Side-chain changes in a nanobody against a Chloroflexota cupin

The site on this cupin type-2 domain-containing protein from Chloroflexota posed a mixed chemical problem. Nonpolar side chains lay among acids, bases and polar loops, so a binder had to cover greasy surface without burying charges that lacked partners. Every structure and binding effect described here came from computer prediction, not from measurement.

Target sequence: MEITTPNAKYWKASVKSSEQITQSIHEGEGEITRYKIVGDQKYLPINYELWELEPGVSEGDHTHDTPNLAEIYHFLEGNGVITINGEEVKVTKDDTVLVPPGIDHGVYNTDSTETLRMLIIWGISNN

Starting nanobody: QVQLQESGGGLVQAGGSLRLSCAASGNVYYNPLFGWYRQAPGKEREFVAAIMRGGYTDYADSVKGRFTISRDNAKNTVYLQMNSLKPEDTAVYYCASDGRLYWGQGTQVTVSS

Numbering runs sequentially along each chain, without an antibody scheme, and all changes were in the nanobody. Each mutant was built on and compared with the baseline, the best design up to that point.

At the start, the nanobody's CDR1 loop lay against target Glu19, Lys36 and Trp122. CDR2 covered the target's Pro45 and Ile124 region, CDR3 reached target Arg34 and Thr66, and framework aromatics met the target loop around Pro67.

(1) With p.Pro32Glu in CDR1 and p.Gly54Glu in CDR2, predicted affinity decreased. Pro32 had packed against target Trp122, while Gly54 had only grazed target Lys42. The mutant had no reliable modelled pose. Replacing a rigid, nonpolar ring with an acid beside tryptophan was a plausible cost, although the changes were not separated.

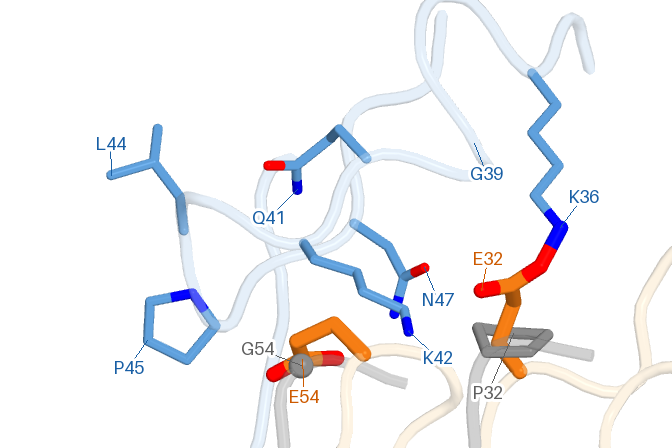
Changes p.Pro32Glu and p.Gly54Glu near target Lys42, Pro45 and Asn47, with old side chains gray, new ones orange and target residues blue. Here and below, any dashes link polar atoms that lie close in one sampled model; the description keeps to bonds found in a majority of the models.

(2) The mutant carrying p.Leu33Tyr in CDR1 and p.Arg53Ser in CDR2 was predicted to bind worse. Leu33 had nestled among target Pro67, Leu69, Trp122 and Ile124, and Arg53 had formed a salt bridge with target Asp40. No dependable pose emerged, but tyrosine may have been too bulky for the leucine's place.

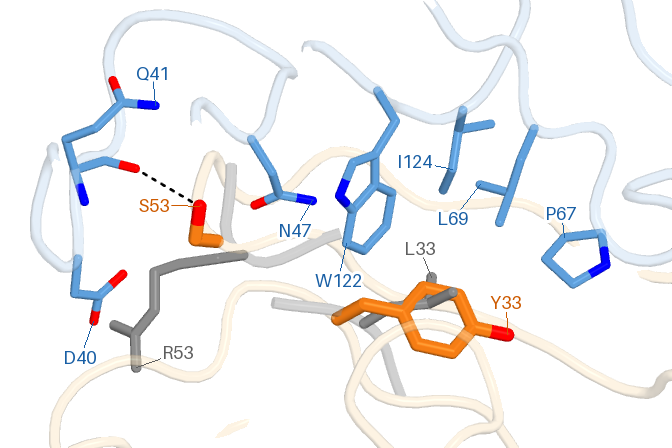
Changes p.Leu33Tyr and p.Arg53Ser with target Asp40, Leu69 and Trp122.

(3) Combining p.Tyr30Asn in CDR1 with p.Asp58Gly in CDR2 decreased predicted affinity. Tyr30 had rested on target Lys36 and Gly39 and hydrogen-bonded to Asn47; Asp58 had hydrogen-bonded to target Asn68. Both replacements shortened the nanobody's reach, and either could explain why the complex became uncertain.

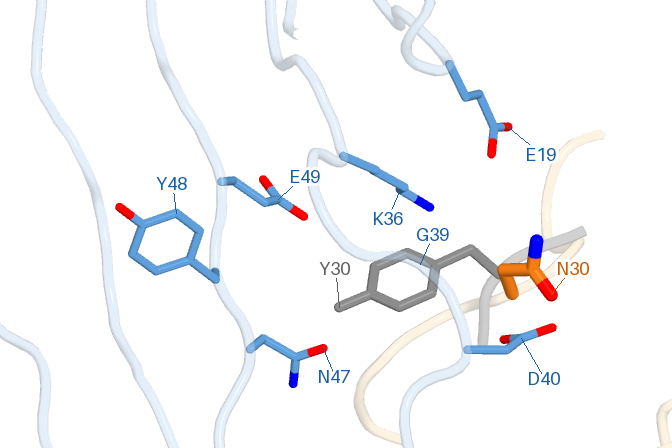
Change p.Tyr30Asn with target Lys36, Gly39 and Asn47.

(4) In CDR3, p.Gly99Leu with p.Arg100Ser increased predicted affinity. Gly99 had made no consistent contact, whereas leucine packed against target Trp51 and Trp122, and nanobody Leu101 now met target Ile25. Serine gave up the arginine's hydrogen bond to target Thr66. Covering aromatic surface probably outweighed that loss, though neither change was tested alone. Both entered the baseline.

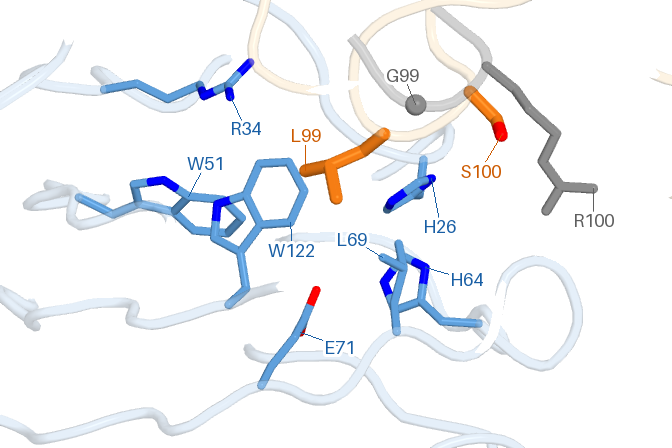
Changes p.Gly99Leu and p.Arg100Ser with target Trp51, His64 and Trp122.

(5) The CDR2 pair p.Gly54Glu and p.Tyr56Ile left predicted affinity about the same. Glu54 packed on target Pro45 and hydrogen-bonded to the Ile46 backbone. Ile56 kept the tyrosine's contact with target Pro45 and added Ile124. These extra contacts brought no evident advantage, and the baseline stayed.

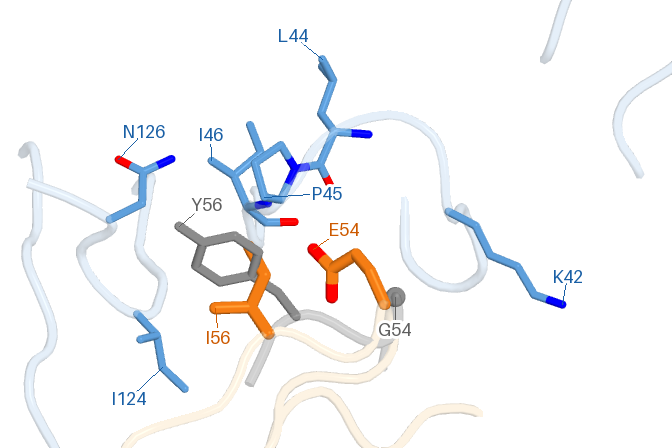
Changes p.Tyr56Ile and p.Gly54Glu with target Pro45, Ile46 and Ile124.

(6) After p.Tyr30Val and the CDR3 change p.Asp98Gln, predicted affinity decreased sharply. In the baseline, Tyr30 had hydrogen-bonded to target Glu49, and Asp98 had paired with target Arg34. Valine lacks the ring and hydroxyl, and glutamine lacks the charge, so either loss might have unsettled the mutant, which could not be placed reliably.

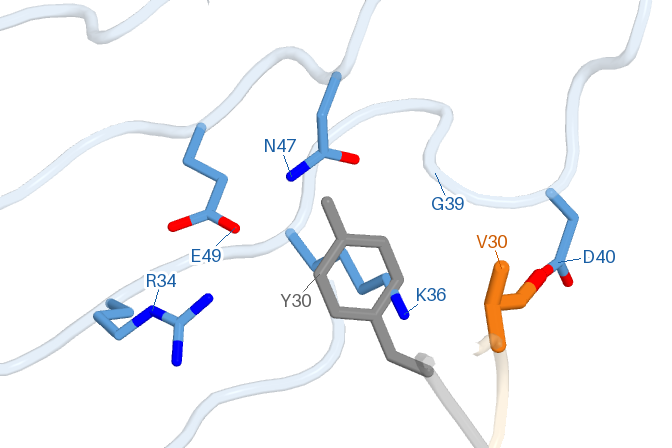
Change p.Tyr30Val with target Lys36, Gly39 and Glu49.

(7) A mutant with p.Tyr29Lys in CDR1 and p.Asp98Glu was predicted to bind about as well as the baseline and was not kept. Lys29 lost the tyrosine's packing on target Glu19. The longer Glu98 retained the salt bridge to target Arg34 and also reached Lys36, suggesting that either acid suited this basic patch.

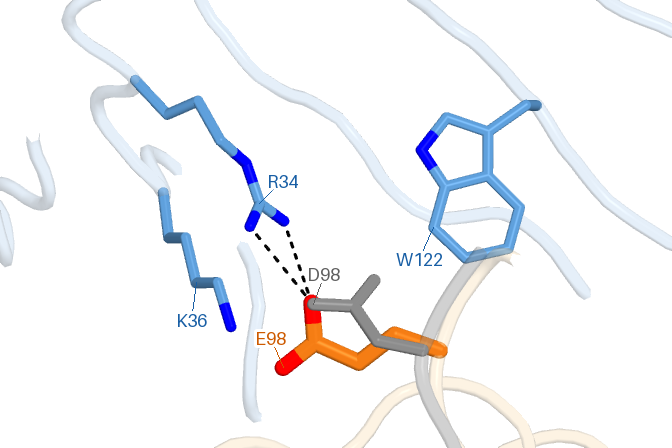
Change p.Asp98Glu with target Arg34 and Lys36.

(8) Making p.Arg53Tyr together with p.Leu101Tyr in CDR3 had little effect on predicted affinity. Tyr53 traded the salt bridge with target Asp40 for packing on Asp40 and Gln41, and Tyr101 leaned on target Gln23 in place of Ile25. The salt bridge thus looked replaceable. The baseline was retained.

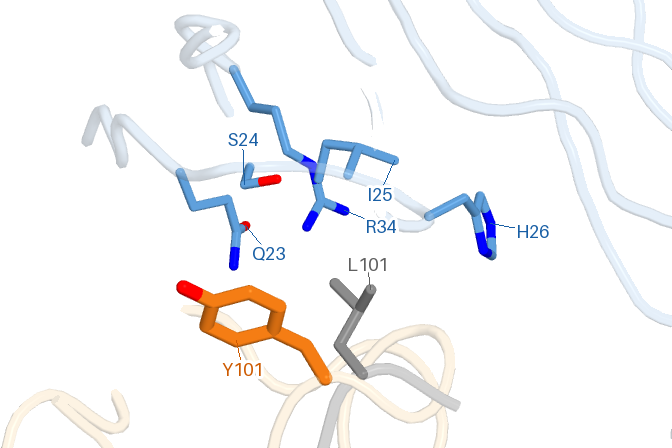
Change p.Leu101Tyr with target Gln23 and Ile25.

(9) The combination of p.Leu33Val and p.Arg53Ser was predicted to bind worse. Valine still touched target Trp122 but no longer reached Leu69 or Ile124, while serine kept a hydrogen bond to target Asp40. Since mutant 8 had tolerated losing Arg53, the underfilled hydrophobic patch was the likelier cause.

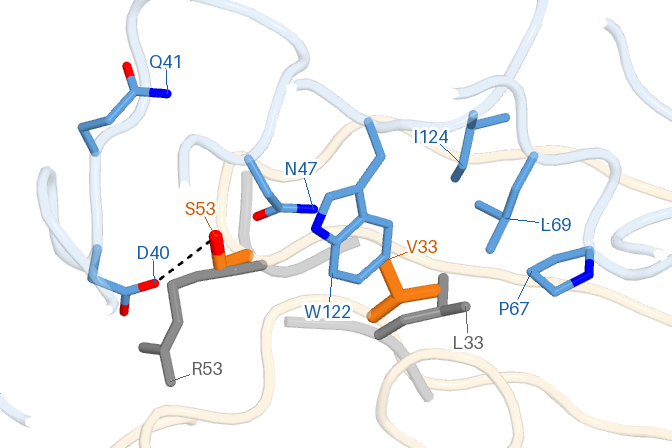
Changes p.Leu33Val and p.Arg53Ser with target Asp40, Leu69 and Ile124.

(10) With p.Arg53Gly and p.Leu99Asp, predicted affinity held roughly steady. Gly53 merely brushed target Asp40. Asp99 left the target's tryptophans for His64 and Leu69, hydrogen-bonding to Thr66 and the backbone of Asp65 and Thr66. Position 99 could apparently exchange nonpolar contacts for polar ones, but the mutant was not adopted.

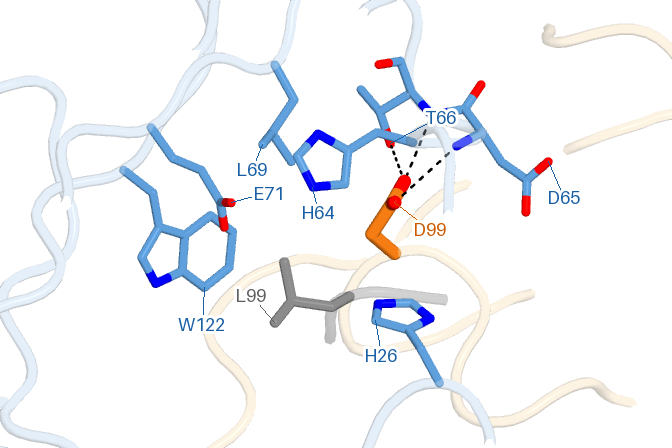
Change p.Leu99Asp with target His64, Asp65 and Thr66.

(11) Pairing p.Gly54Asp with the reversion p.Leu99Gly caused a large decrease in predicted affinity. Glycine removed the side chain that had covered target Trp51 and Trp122 and, unlike aspartate at 99, offered nothing in return. Without a trustworthy pose, a penalty from the new Asp54 could not be excluded.

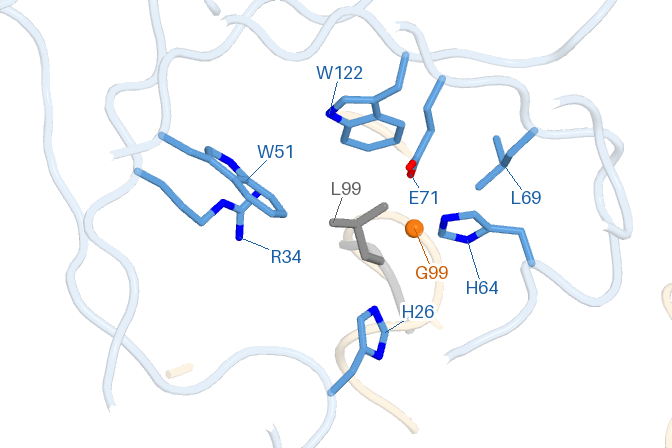
Change p.Leu99Gly with target Trp51 and Trp122.

(12) Predicted affinity was essentially unchanged by p.Tyr56Arg with p.Leu99Ile. Arg56 moved from target Pro45 to Ile124 and hydrogen-bonded to Asn126. Ile99 kept target Trp122 and swapped Trp51 for His26. These seemed to be even trades, and the baseline stood.

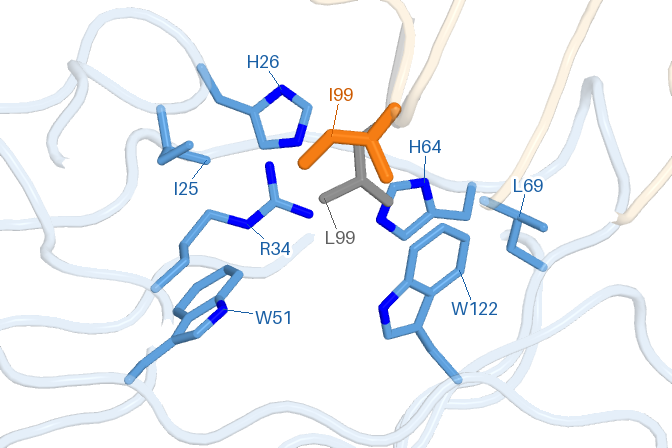
Change p.Leu99Ile with target His26, Trp51 and Trp122.

(13) Changes p.Tyr29Asn and p.Leu99Met gave a mutant predicted to bind much like the baseline. Asn29 only skimmed target Glu19 and Lys36, and Met99 packed on target Trp122 but not Trp51. Neither the nanobody's Tyr29 ring nor contact with target Trp51 appeared essential. Nothing was carried forward.

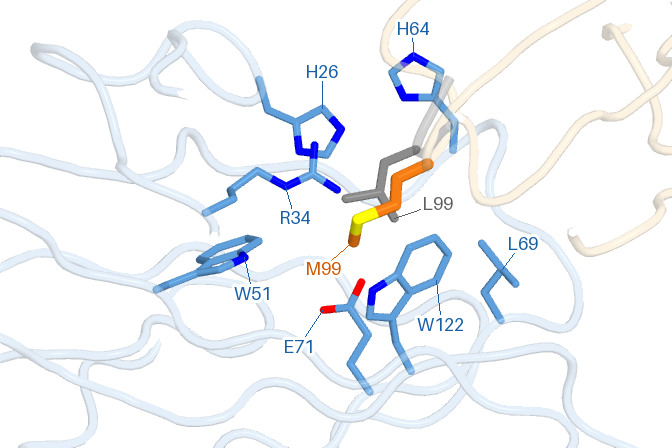
Change p.Leu99Met with target Trp51 and Trp122.

(14) The CDR2 mutant with p.Met52Ala and p.Arg53Gly was predicted to bind far worse and had no credible pose. Met52 had stretched across target Pro45, Ile46, Gly123 and Ile124, a span that alanine cannot cover. Because Gly53 had been tolerated in mutant 10, suspicion fell mainly on the loss of methionine.

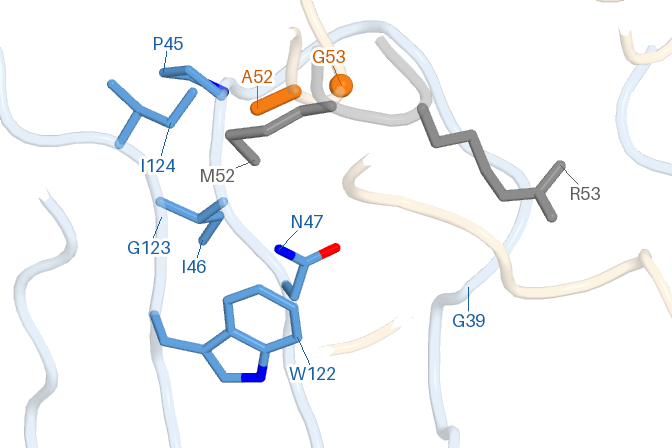
Changes p.Met52Ala and p.Arg53Gly with target Pro45, Ile46 and Ile124.

(15) Within CDR1, p.Tyr30Arg plus p.Leu33Lys greatly decreased predicted affinity. The complex could not be modelled with confidence. Arginine would have brought a positive charge near target Lys36, and lysine another among target Leu69, Trp122 and Ile124. Both placements looked unfavorable, but their costs could not be apportioned.

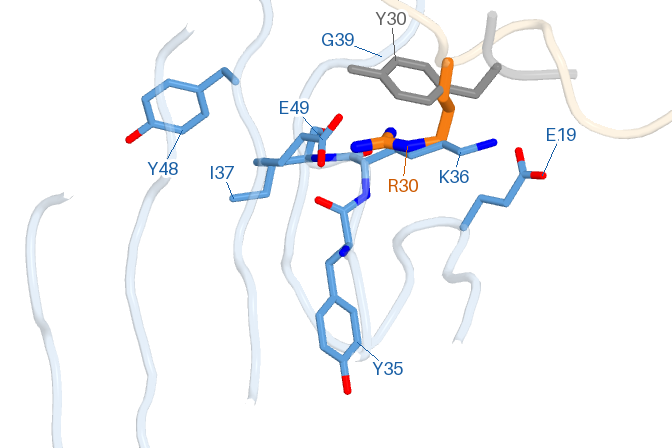
Change p.Tyr30Arg, overlaid on the baseline pose, with target Lys36 and Glu49.

(16) When p.Pro32Val was joined by p.Met52Val, predicted affinity decreased. Pro32 had rested on target Trp122 and Met52 on the Ile46 and Ile124 patch, and the mutant's placement was uncertain. Staying nonpolar was apparently insufficient, as valine has neither proline's backbone constraint nor methionine's reach.

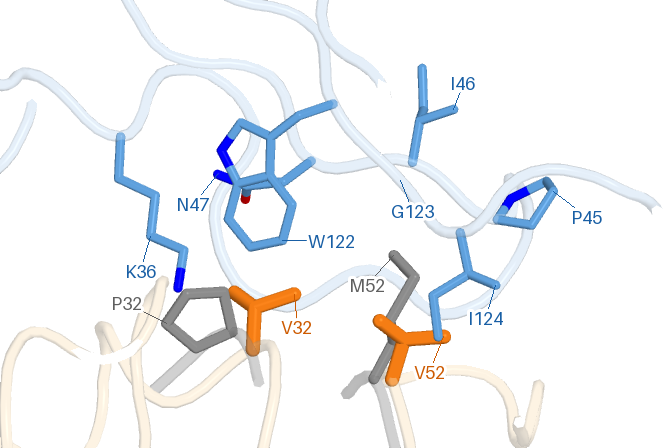
Changes p.Met52Val and p.Pro32Val with target Ile46, Trp122 and Ile124.

(17) The pair p.Gly54Glu and p.Tyr56Lys was predicted to bind better. Glu54 packed on target Lys42 and Pro45. Lys56 lay along target Pro45 and Ile124 and hydrogen-bonded to Asn126 and the Ile124 backbone. Mutant 5 had differed only in having isoleucine at 56, so lysine made the difference alongside Glu54. Arginine had also reached target Asn126 without a gain, hinting that the backbone bond mattered. Both changes joined the baseline.

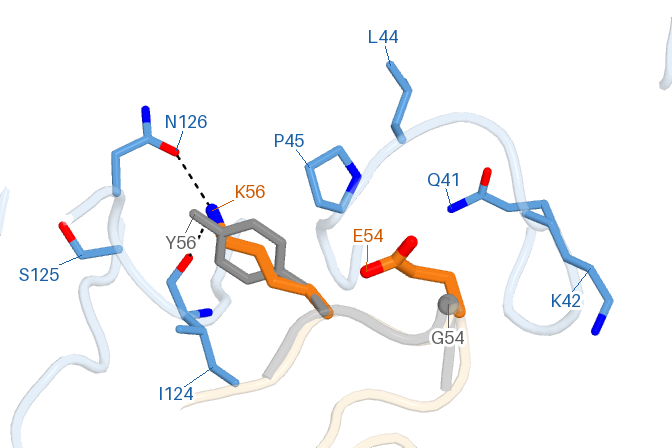
Changes p.Tyr56Lys and p.Gly54Glu with target Pro45, Ile124 and Asn126.

(18) With p.Pro32Leu and p.Leu101Trp, the nanobody was predicted to bind much worse, and no reliable pose was found. Leu101 had only lightly touched target Gln23, Ile25, His26 and Arg34, and tyrosine had been tolerated there. Losing proline against target Trp122 was the stronger suspect, although tryptophan might also have crowded the interface.

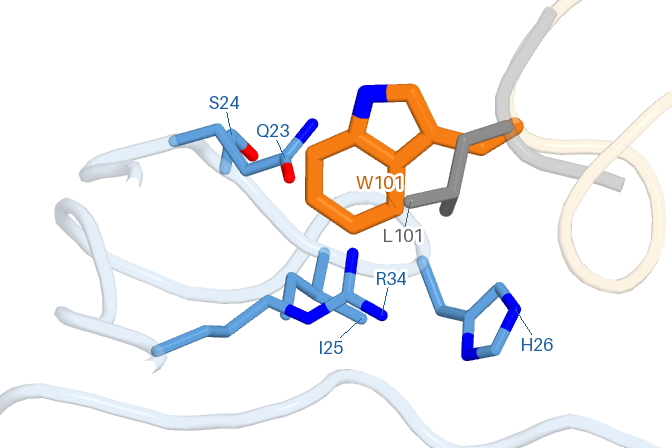
Change p.Leu101Trp, overlaid on the baseline pose, with target Gln23, Ile25 and His26.

(19) Introducing p.Tyr29Phe and p.Leu99Lys increased predicted affinity. Tyrosine had packed only on target Glu19, whereas Phe29 also met Gln20, Ile21, Arg34, Tyr35 and Lys36, perhaps settling closer without the hydroxyl. Lys99 preserved the leucine's packing on target Trp122 and backbone hydrogen bond to His26, and added a salt bridge to target Glu71. Either change could have supplied the gain, and both were kept.

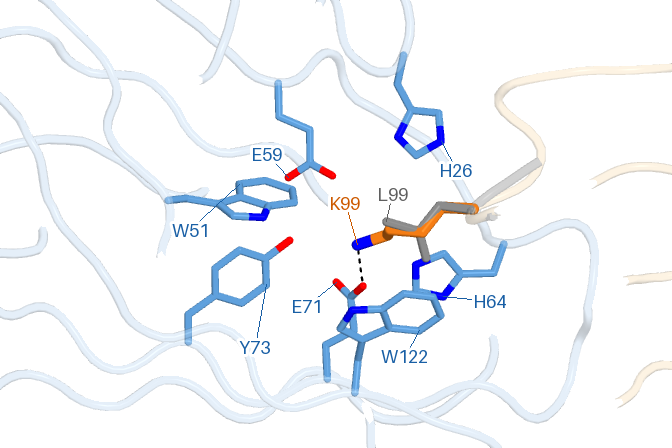
Change p.Leu99Lys with target His26, Glu71 and Trp122.

Mutant 19 was the best design overall and was predicted to bind far better than the starting nanobody, with a confidently modelled interface. It carried p.Tyr29Phe, p.Gly54Glu, p.Tyr56Lys, p.Gly99Lys and p.Arg100Ser.

Final nanobody: QVQLQESGGGLVQAGGSLRLSCAASGNVFYNPLFGWYRQAPGKEREFVAAIMREGKTDYADSVKGRFTISRDNAKNTVYLQMNSLKPEDTAVYYCASDKSLYWGQGTQVTVSS

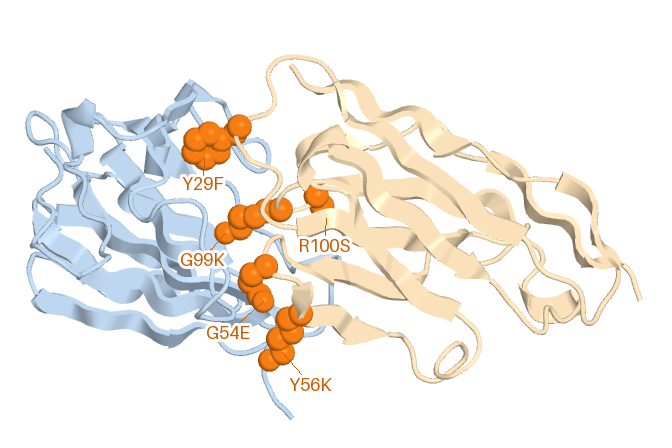
The final complex, with the target pale blue, the nanobody pale orange and side chains differing from the start as orange spheres.

For this target, the predictions favored a closely fitted nonpolar center: nanobody Pro32, Leu33 and Met52 against the surface formed by target Ile46, Leu69, Trp122 and Ile124. They also favored keeping nanobody Tyr30 beside target Lys36 and an acid at 98 facing target Arg34. Every mutant that replaced nanobody residue 30, 32, 33 or 52 was predicted to bind worse, though always with a second change present.

Around that center, the favored residues were phenylalanine at 29, glutamate at 54, and lysines at 56 and 99, whose carbon chains packed while their amines reached polar target partners. Nanobody position 53 was permissive, and 99 accepted varied side chains. The predictions argued against shrinking, enlarging or charging the nonpolar center, removing the Tyr30 ring, or returning position 99 to glycine.